# Editing a nanobody against a DUF427 domain-containing protein

The starting design is a 119-residue nanobody (VHH) that sits against strands and a helix of a DUF427 domain-containing protein from Hyphomicrobiales.

Target sequence: MVTATYSVSGPAPGFVSHPEHEVDIKLFRGTVTVTADGVQIASSKFAVLVRETNHSPVYYLPLEDVNAKVLRDSSHISRCPFKGKARYWNVKIGNHEIDNALWGYEMPYDEVLELAGLVAFYESKVEITATPST

Starting design: QVQLQESGGGLVQSGGSLRLSCAASRNLLDYMTVGWYRQAPGNQRELVASITMFGNLLYVDSVKGRFTISRDIAENTVYLQMNSLNPEDTAVYYCKGRLVEGDDLRDYWGKGTQVTVSS

Modelled complex:
């Protein structure tokens, strides 16, 4: 796993209004594999599982474990009051491009520092398989 | 339980350097995000720098290029090298740890170490 240096965006403003909101980030012991159009585009042993109030659990994995050849920049941006500003990528396989298939927080808020350098995929757009270690 | 203990604070002249240490009571740094926070009188405690369980480094803009966070997993210690110090860096510096394994949701805090930078 390659380490890098990131900036932070300060305390998350969402917790001022919603102090009961929780974002729990834990190591996933196992392998997470991502497949799009029958092509494996990511495989990682360094994933985390994020559990968040009123959300289904989401796997995040290092961007370097994603096949860079299929990634395309996206201009889409979203903001989470608990995690920060998300940037997005498209996935292109042959002539098929999947819009905004994955996202990441390049400058996370203080409460979710662990997300720096990690990305998550939409289960509605790609196939995600998590295989626990024995 | 994890216990964290800071050391290395003191009085230094402007432009000087200090190295802070945060010793963990257990060999857990591979499963822990550790950060340095500081609190000056009259201010809220604020993040300065952090190192994640994966070894990724995070800095606030005001210390970038002057401070370096690092860790020694074998010694269970996280370091903050502080160079080019100025009086605005005067604060109590706290070490904070958070386990990213198991069901533990607690933050673990050290007792703090005073850093005073004279003009």
């Amino acid at each position: 796993m390659v380490t890098a240096t990131y900036s932070v965006s300060g305390p998350a403003p969402g917790f001022v209004s919603h102090p009961e909101h929780e974002v729990d980030i834990k190591l996933f012991r196992g392998t997470v594999t991502v497949t799009a159009d029958g092509v494996q585009i990511a495989s990682s042993k360094f994933a985390v599982l994020v559990r968040e109030t009123n959300h289904s659990p989401v796997y995040y994995l290092p961007l370097e474990d994603v096949n860079a050849k299929v990634l395309r920049d996206s201009s889409h941006i979203s903001r989470c009051p608990f995690k920060g500003k998300a940037r997005y990528w498209n996935v292109k396989i042959g002539n098929h491009e999947i819009d905004n298939a994955l996202w990441g927080y390049e400058m996370p808020y203080d409460e979710v520092l662990e997300l720096a350098g990690l990305v998550a995929f939409y289960e509605s757009k790609v196939e995600i398989t998590a295989t626990p270690s024995t | 339980q994890v216990q964290l203990q800071e050391s290395g604070g003191g009085l230094v002249q402007s432009g000087g350097s200090l190295r802070l240490s945060c010793a963990a009571s257990r060999n857990l740094l591979d499963y822990m995000t550790v950060g340095w926070y500081r609190q000056a009188p009259g201010n809220q405690r604020e993040l300065v720098a952090s190192i994640t369980m994966f070894g990724n480094l995070l800095y606030v803009d005001s210390v970038k290029g002057r401070f370096t966070i690092s860790r020694d997993i074998a010694e269970n210690t996280v370091y903050l090298q502080m160079n080019s110090l100025n009086p605005e860096d005067t604060a109590v510096y706290y070490c904070k740890g958070r386990l990213v394994e198991g069901d533990d949701l607690r933050d673990y805090w050290g007792k703090g170490t005073q850093v005073t930078v004279s003009s």

Structures and binding effects here are a prediction model's presumably reasonable guesses, and none is measured. Numbering runs sequentially along each chain and follows no antibody scheme.

In the binder's CDR2, L57 and Y59 pair with the target backbone at A4 and Y6, while M53 and F54 cover a hydrophobic patch around target L27. CDR3 runs along target D24 to R29. Binder T33 and R98 both engage E114 on the target helix.

## Candidate 1: Y31I and L58N

Assessed with Y31I and L58N, the binder is predicted to fall far short of the baseline, here the starting design. Originally, Y31 in CDR1 rests on target L27, and L58 in CDR2 lies against target Y6, V8 and L113. The candidate cannot be placed reliably. Lost hydrophobic packing is a plausible cause, but the edits cannot be judged separately, and both are dropped.

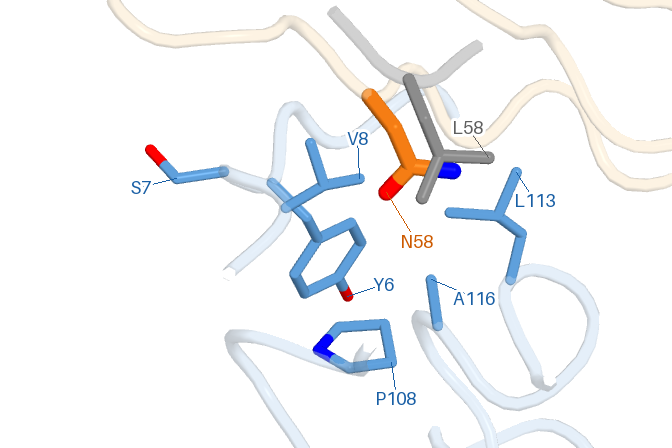
L58N, with the old side chain in gray, the new one in orange, and target residues including Y6, V8 and L113 in blue. Each close-up shows one of several predicted models, with close polar atoms joined by dashes; the text goes by what most predictions agree on, which may be fewer bonds.

## Candidate 2: N56L

N56L modifies CDR2, and predicted affinity falls sharply. N56 hydrogen-bonds to the backbone of target A4 and touches Y6. A leucine side chain cannot make that bond, though the new pose is too uncertain to confirm this explanation. N56 stays.

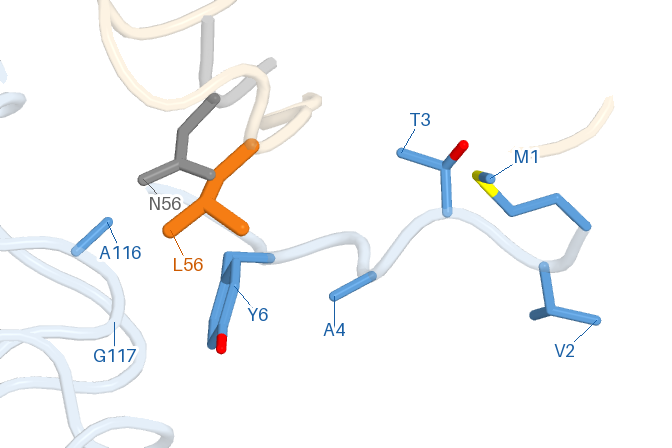
N56L beside target A4, Y6 and A116.

## Candidate 3: E101L and L105F

The computed binding call for E101L with L105F is a gain. In CDR3, position 101 gives up a salt bridge to target R29 and only grazes L27 and R29, while F105 lies against target D24 as the leucine did. Binder M53 loses contact with target L27. These contacts do not readily explain the gain. The pair enters the baseline.

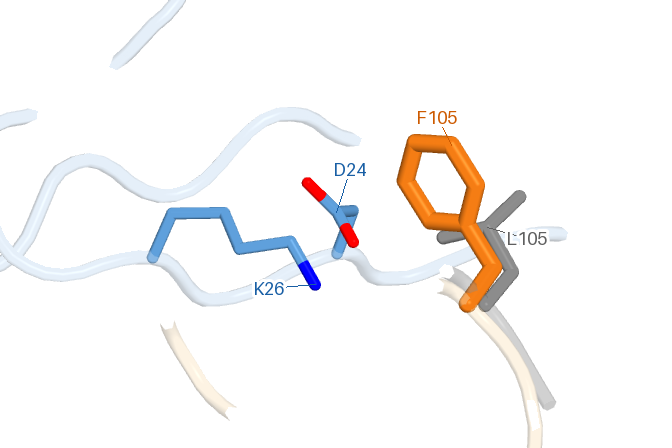
L105F beside target D24 and K26.

## Candidate 4: V100N

With V100N, predicted affinity falls. V100 in CDR3 pairs with the backbone of target L27 and packs against that residue. The asparagine hydrogen-bonds to the backbone of I25 and L27 and leans on K26. Binder M53 regains L27, but both its contact with target E114 and the T33 hydrogen bond to E114 disappear, which may outweigh the new bonds. The baseline is unchanged.

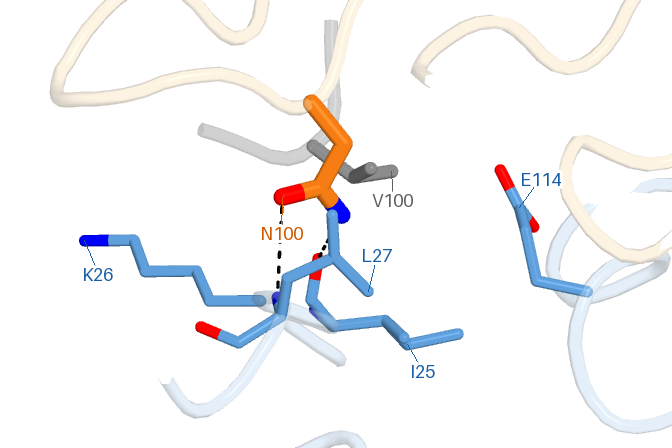
V100N among target I25, K26, L27 and E114.

## Candidate 5: L101E

Assessed with the reversion L101E, the binder is predicted to underperform the baseline by a wide margin. Glutamate replaces leucine's light contacts with a restored salt bridge to target R29. This isolates leucine as the better residue at 101 when F105 is present. The salt bridge may not repay the cost of stripping water from the charges. L101 stays.

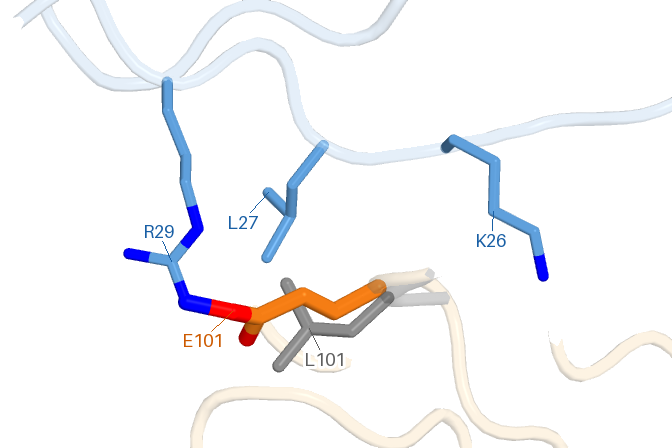
L101E beside target K26, L27 and R29.

## Candidate 6: L57R

L57R alters CDR2, and modelled affinity holds steady. Arginine trades a contact with target T3 for a hydrogen bond to T5, and the backbone bonds to A4 and Y6 persist. The position appears to work mainly through its backbone. The baseline keeps L57.

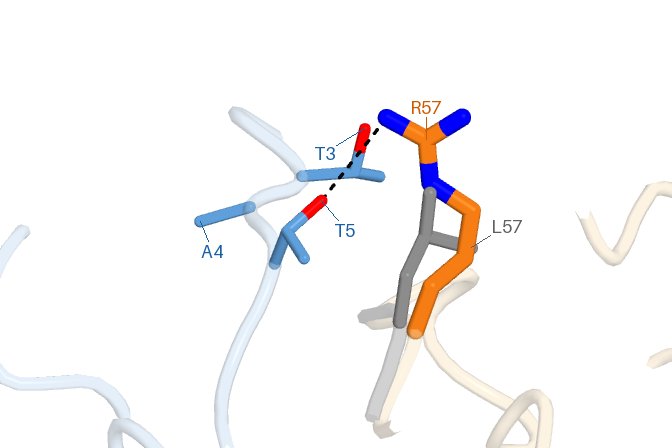
L57R along target T3, A4 and T5.

## Candidate 7: F54T

The predicted binding call for F54T is a loss. The CDR2 ring contacts target L27, F46, V48 and L118, whereas threonine reaches only M1. Binder T33 also loses its hydrogen bond to target E114, and M53 its packing there. A small polar side chain probably cannot cover this hydrophobic patch, and F54 stays.

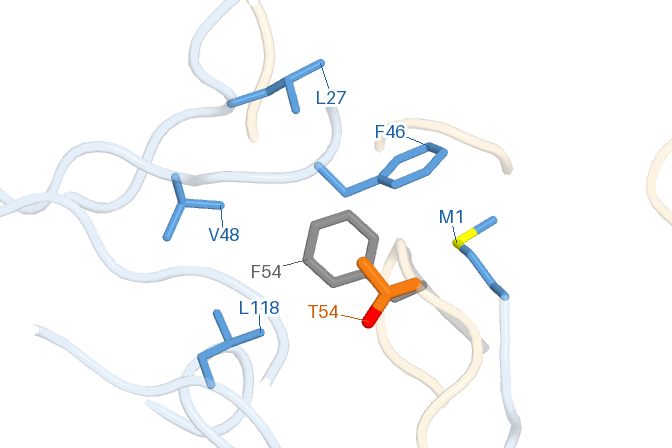
F54T with target M1, L27, F46, V48 and L118.

## Candidate 8: R98N and D104V

With R98N and D104V in CDR3, expected affinity drops steeply. R98 forms a salt bridge with target E114 and hydrogen-bonds to the E111 backbone, while asparagine scarcely reaches E114. Position 104 only brushes target K26 either way. The T33 bond and M53 packing at E114 go too, as does F54's contact with target L27. The contacts point toward the lost arginine, but this pair cannot separate the effects. Neither edit is kept.

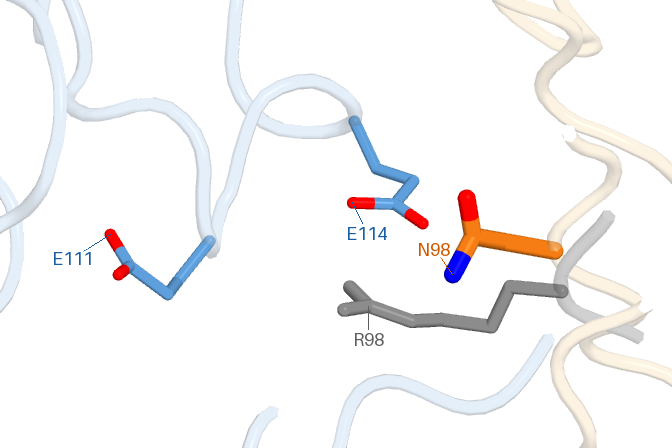
R98N beside target E111 and E114.

## Candidate 9: N56I

Assessed with N56I, the binder is predicted to trail the baseline. In this baseline, N56 touches target Y6 and hydrogen-bonds to the A116 backbone. Isoleucine contacts Y6, A116 and G117 but loses the bond. Together with N56L, this suggests that a polar link to the target backbone is worth more here than added hydrophobic surface. N56 stays.

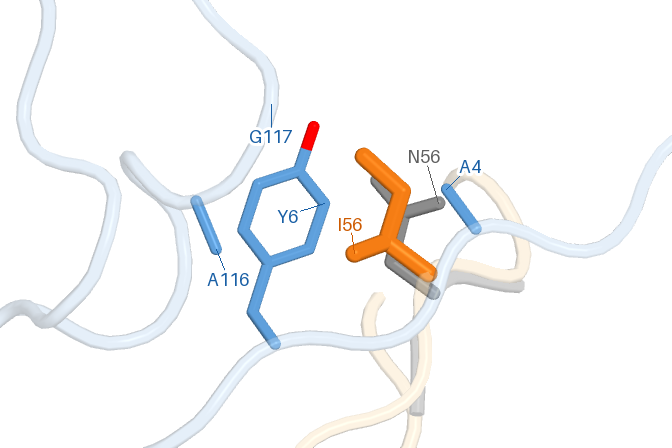
N56I among target A4, Y6, A116 and G117.

## Candidate 10: R98V

R98V is applied alone, and computed affinity falls sharply. Valine hardly meets target E114 and makes neither the salt bridge nor the bond to the E111 backbone. The same T33, M53 and F54 contacts vanish as in candidate 8. Arginine's reach and charge appear to support the surrounding interface, and it is retained.

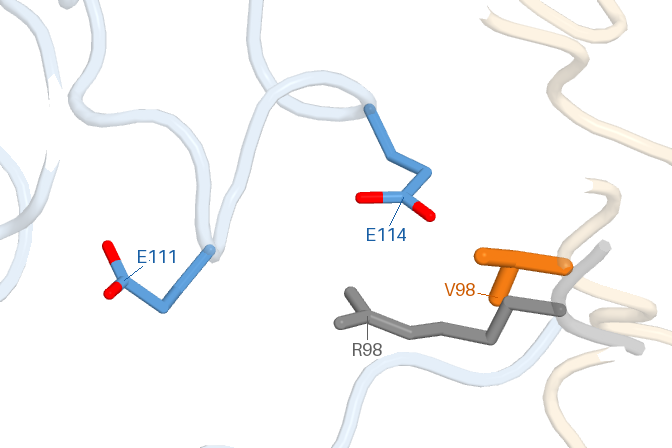
R98V beside target E111 and E114.

## Candidate 11: Y59H

The modelled binding call for Y59H is a loss. Histidine keeps the CDR2 backbone pairing with target Y6 but loses tyrosine's packing against T5, and binder F54 parts from target L27. The larger ring seems to add something beyond the backbone bond. Y59 stays.

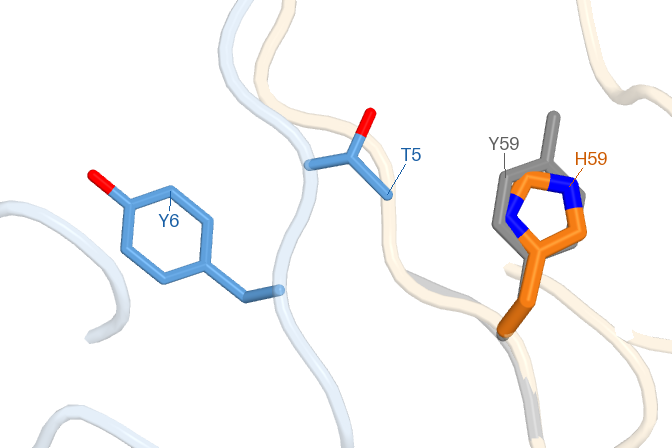
Y59H along target T5 and Y6.

## Candidate 12: M53F

With M53F, predicted affinity rises. Phenylalanine keeps methionine's contact with target E114 and adds V48. Its CDR2 neighbors adjust: T52 meets E114, and F54 exchanges target L27, V48 and L118 for P62 and E64. A rigid ring may fill this space better than a flexible chain. F53 joins the baseline.

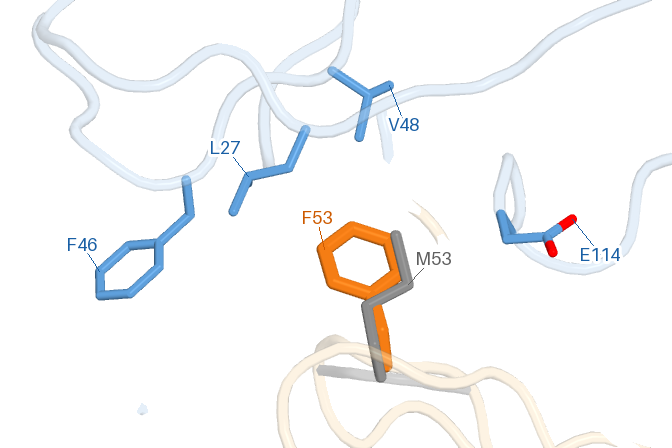
M53F among target L27, F46, V48 and E114.

## Candidate 13: L57Q and G102S

Assessed with L57Q and G102S, the binder is expected to perform like the baseline. Q57 preserves the backbone bonds to target A4 and Y6, and position 102 in CDR3 skims target K26 before and after. This again fits a backbone role for position 57. Neither edit is carried forward.

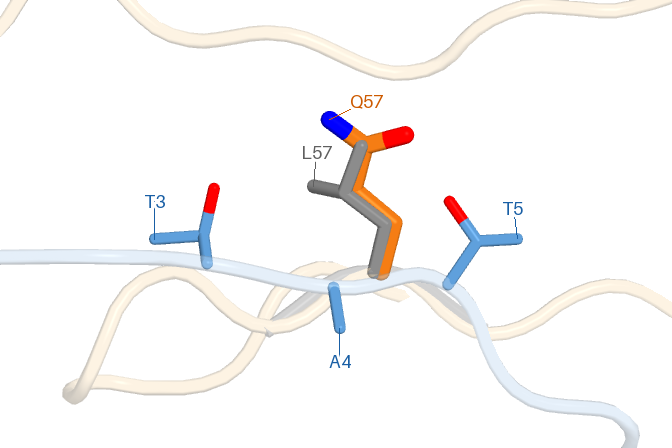
L57Q along target T3, A4 and T5.

## Candidate 14: T52L

T52L changes CDR2, and predicted affinity drops steeply. Threonine rests against target E114, and leucine reaches L113 as well. Although some contacts appear elsewhere, binder T33 loses its bond to E114, F53 leaves E114, and F54 leaves target F46. The larger side chain probably crowds its neighbors. T52 stays.

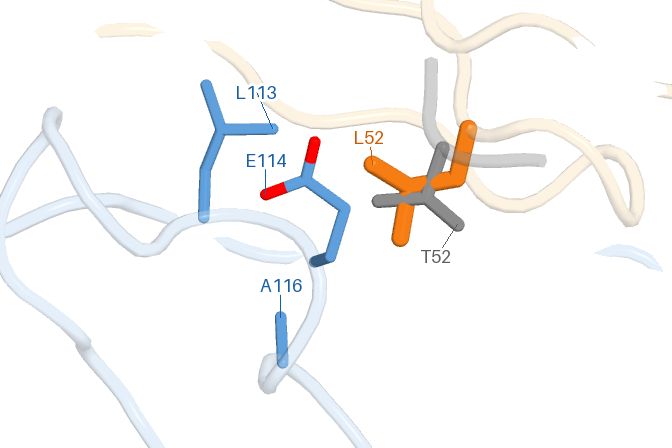
T52L beside target L113, E114 and A116.

## Candidate 15: V100N

The computed binding call for V100N on the present baseline is a gain. Asparagine keeps valine's backbone pairing with target L27 and adds hydrogen bonds to the I25 backbone and to E114. Binder F53 gains target L27, S50 gains L113, and F54 returns from P62 and E64 to L118, while N56 loses its bond to A116.

The only sequence difference from candidate 4, where this edit is unfavorable, is M53F. Here the T33 bond to target E114 survives, so F53 may hold the site in a shape that suits asparagine. N100 is kept.

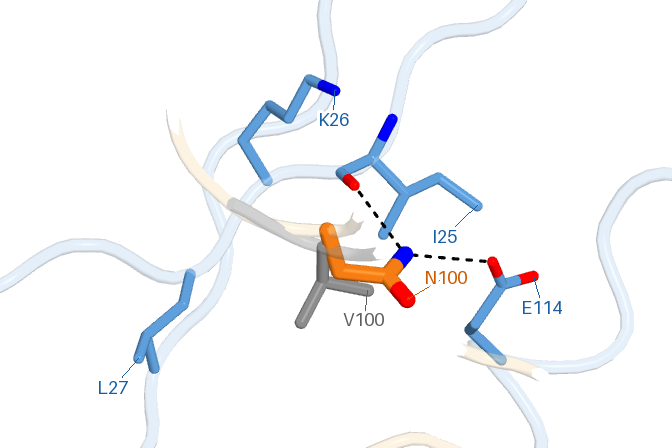
V100N with target I25, K26, L27 and E114.

## Candidate 16: L58Y

With L58Y, modelled affinity falls. Leucine fits among target Y6, V8 and L113, and tyrosine loses V8. Binder Y59 and V60 pick up V8 and T52 meets L113, but L47 and S50 lose L113. The ring may be too bulky for this site. L58 stays.

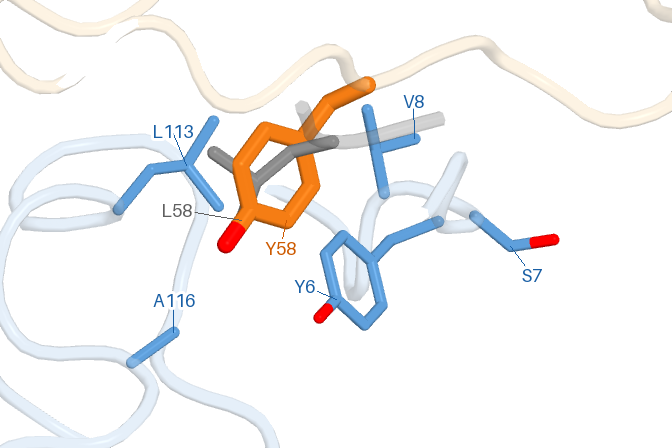
L58Y among target Y6, V8 and L113.

## The final design: M53F, V100N, E101L and L105F

Candidate 15 is the best design overall. It is predicted to bind far better than the start, and its interface is modelled with confidence.

Final sequence: QVQLQESGGGLVQSGGSLRLSCAASRNLLDYMTVGWYRQAPGNQRELVASITFFGNLLYVDSVKGRFTISRDIAENTVYLQMNSLNPEDTAVYYCKGRLNLGDDFRDYWGKGTQVTVSS

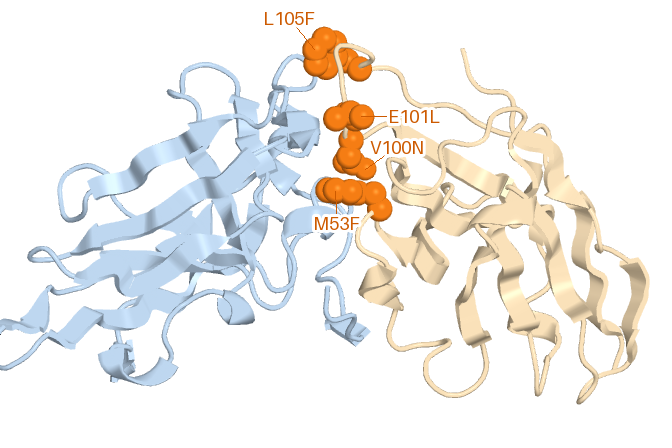
The final complex, with the target in pale blue, the binder in pale orange, and the side chains changed by M53F, V100N, E101L and L105F as orange spheres.

## What this target wants from a binder

The predictions favor a binder that surrounds target E114, with a salt bridge from R98 and a hydrogen bond from T33. They favor aromatic rings at binder positions 53 and 54 over target L27, F46, V48 and L118. Along the target's N-terminal strand, they prefer polar N56, aliphatic L58 and aromatic Y59, while position 57 pairs through its backbone and tolerates varied side chains.

In CDR3, the predictions prefer leucine to glutamate at 101 alongside F105, whose own contribution is not isolated. Asparagine at 100 is favored with F53 but not with M53. They disfavor shortening R98 or F54, making position 56 hydrophobic, and adding bulk at 52 or 58. Every candidate seen to lose the bond between binder T33 and target E114 is predicted to bind worse, so that bond is worth preserving.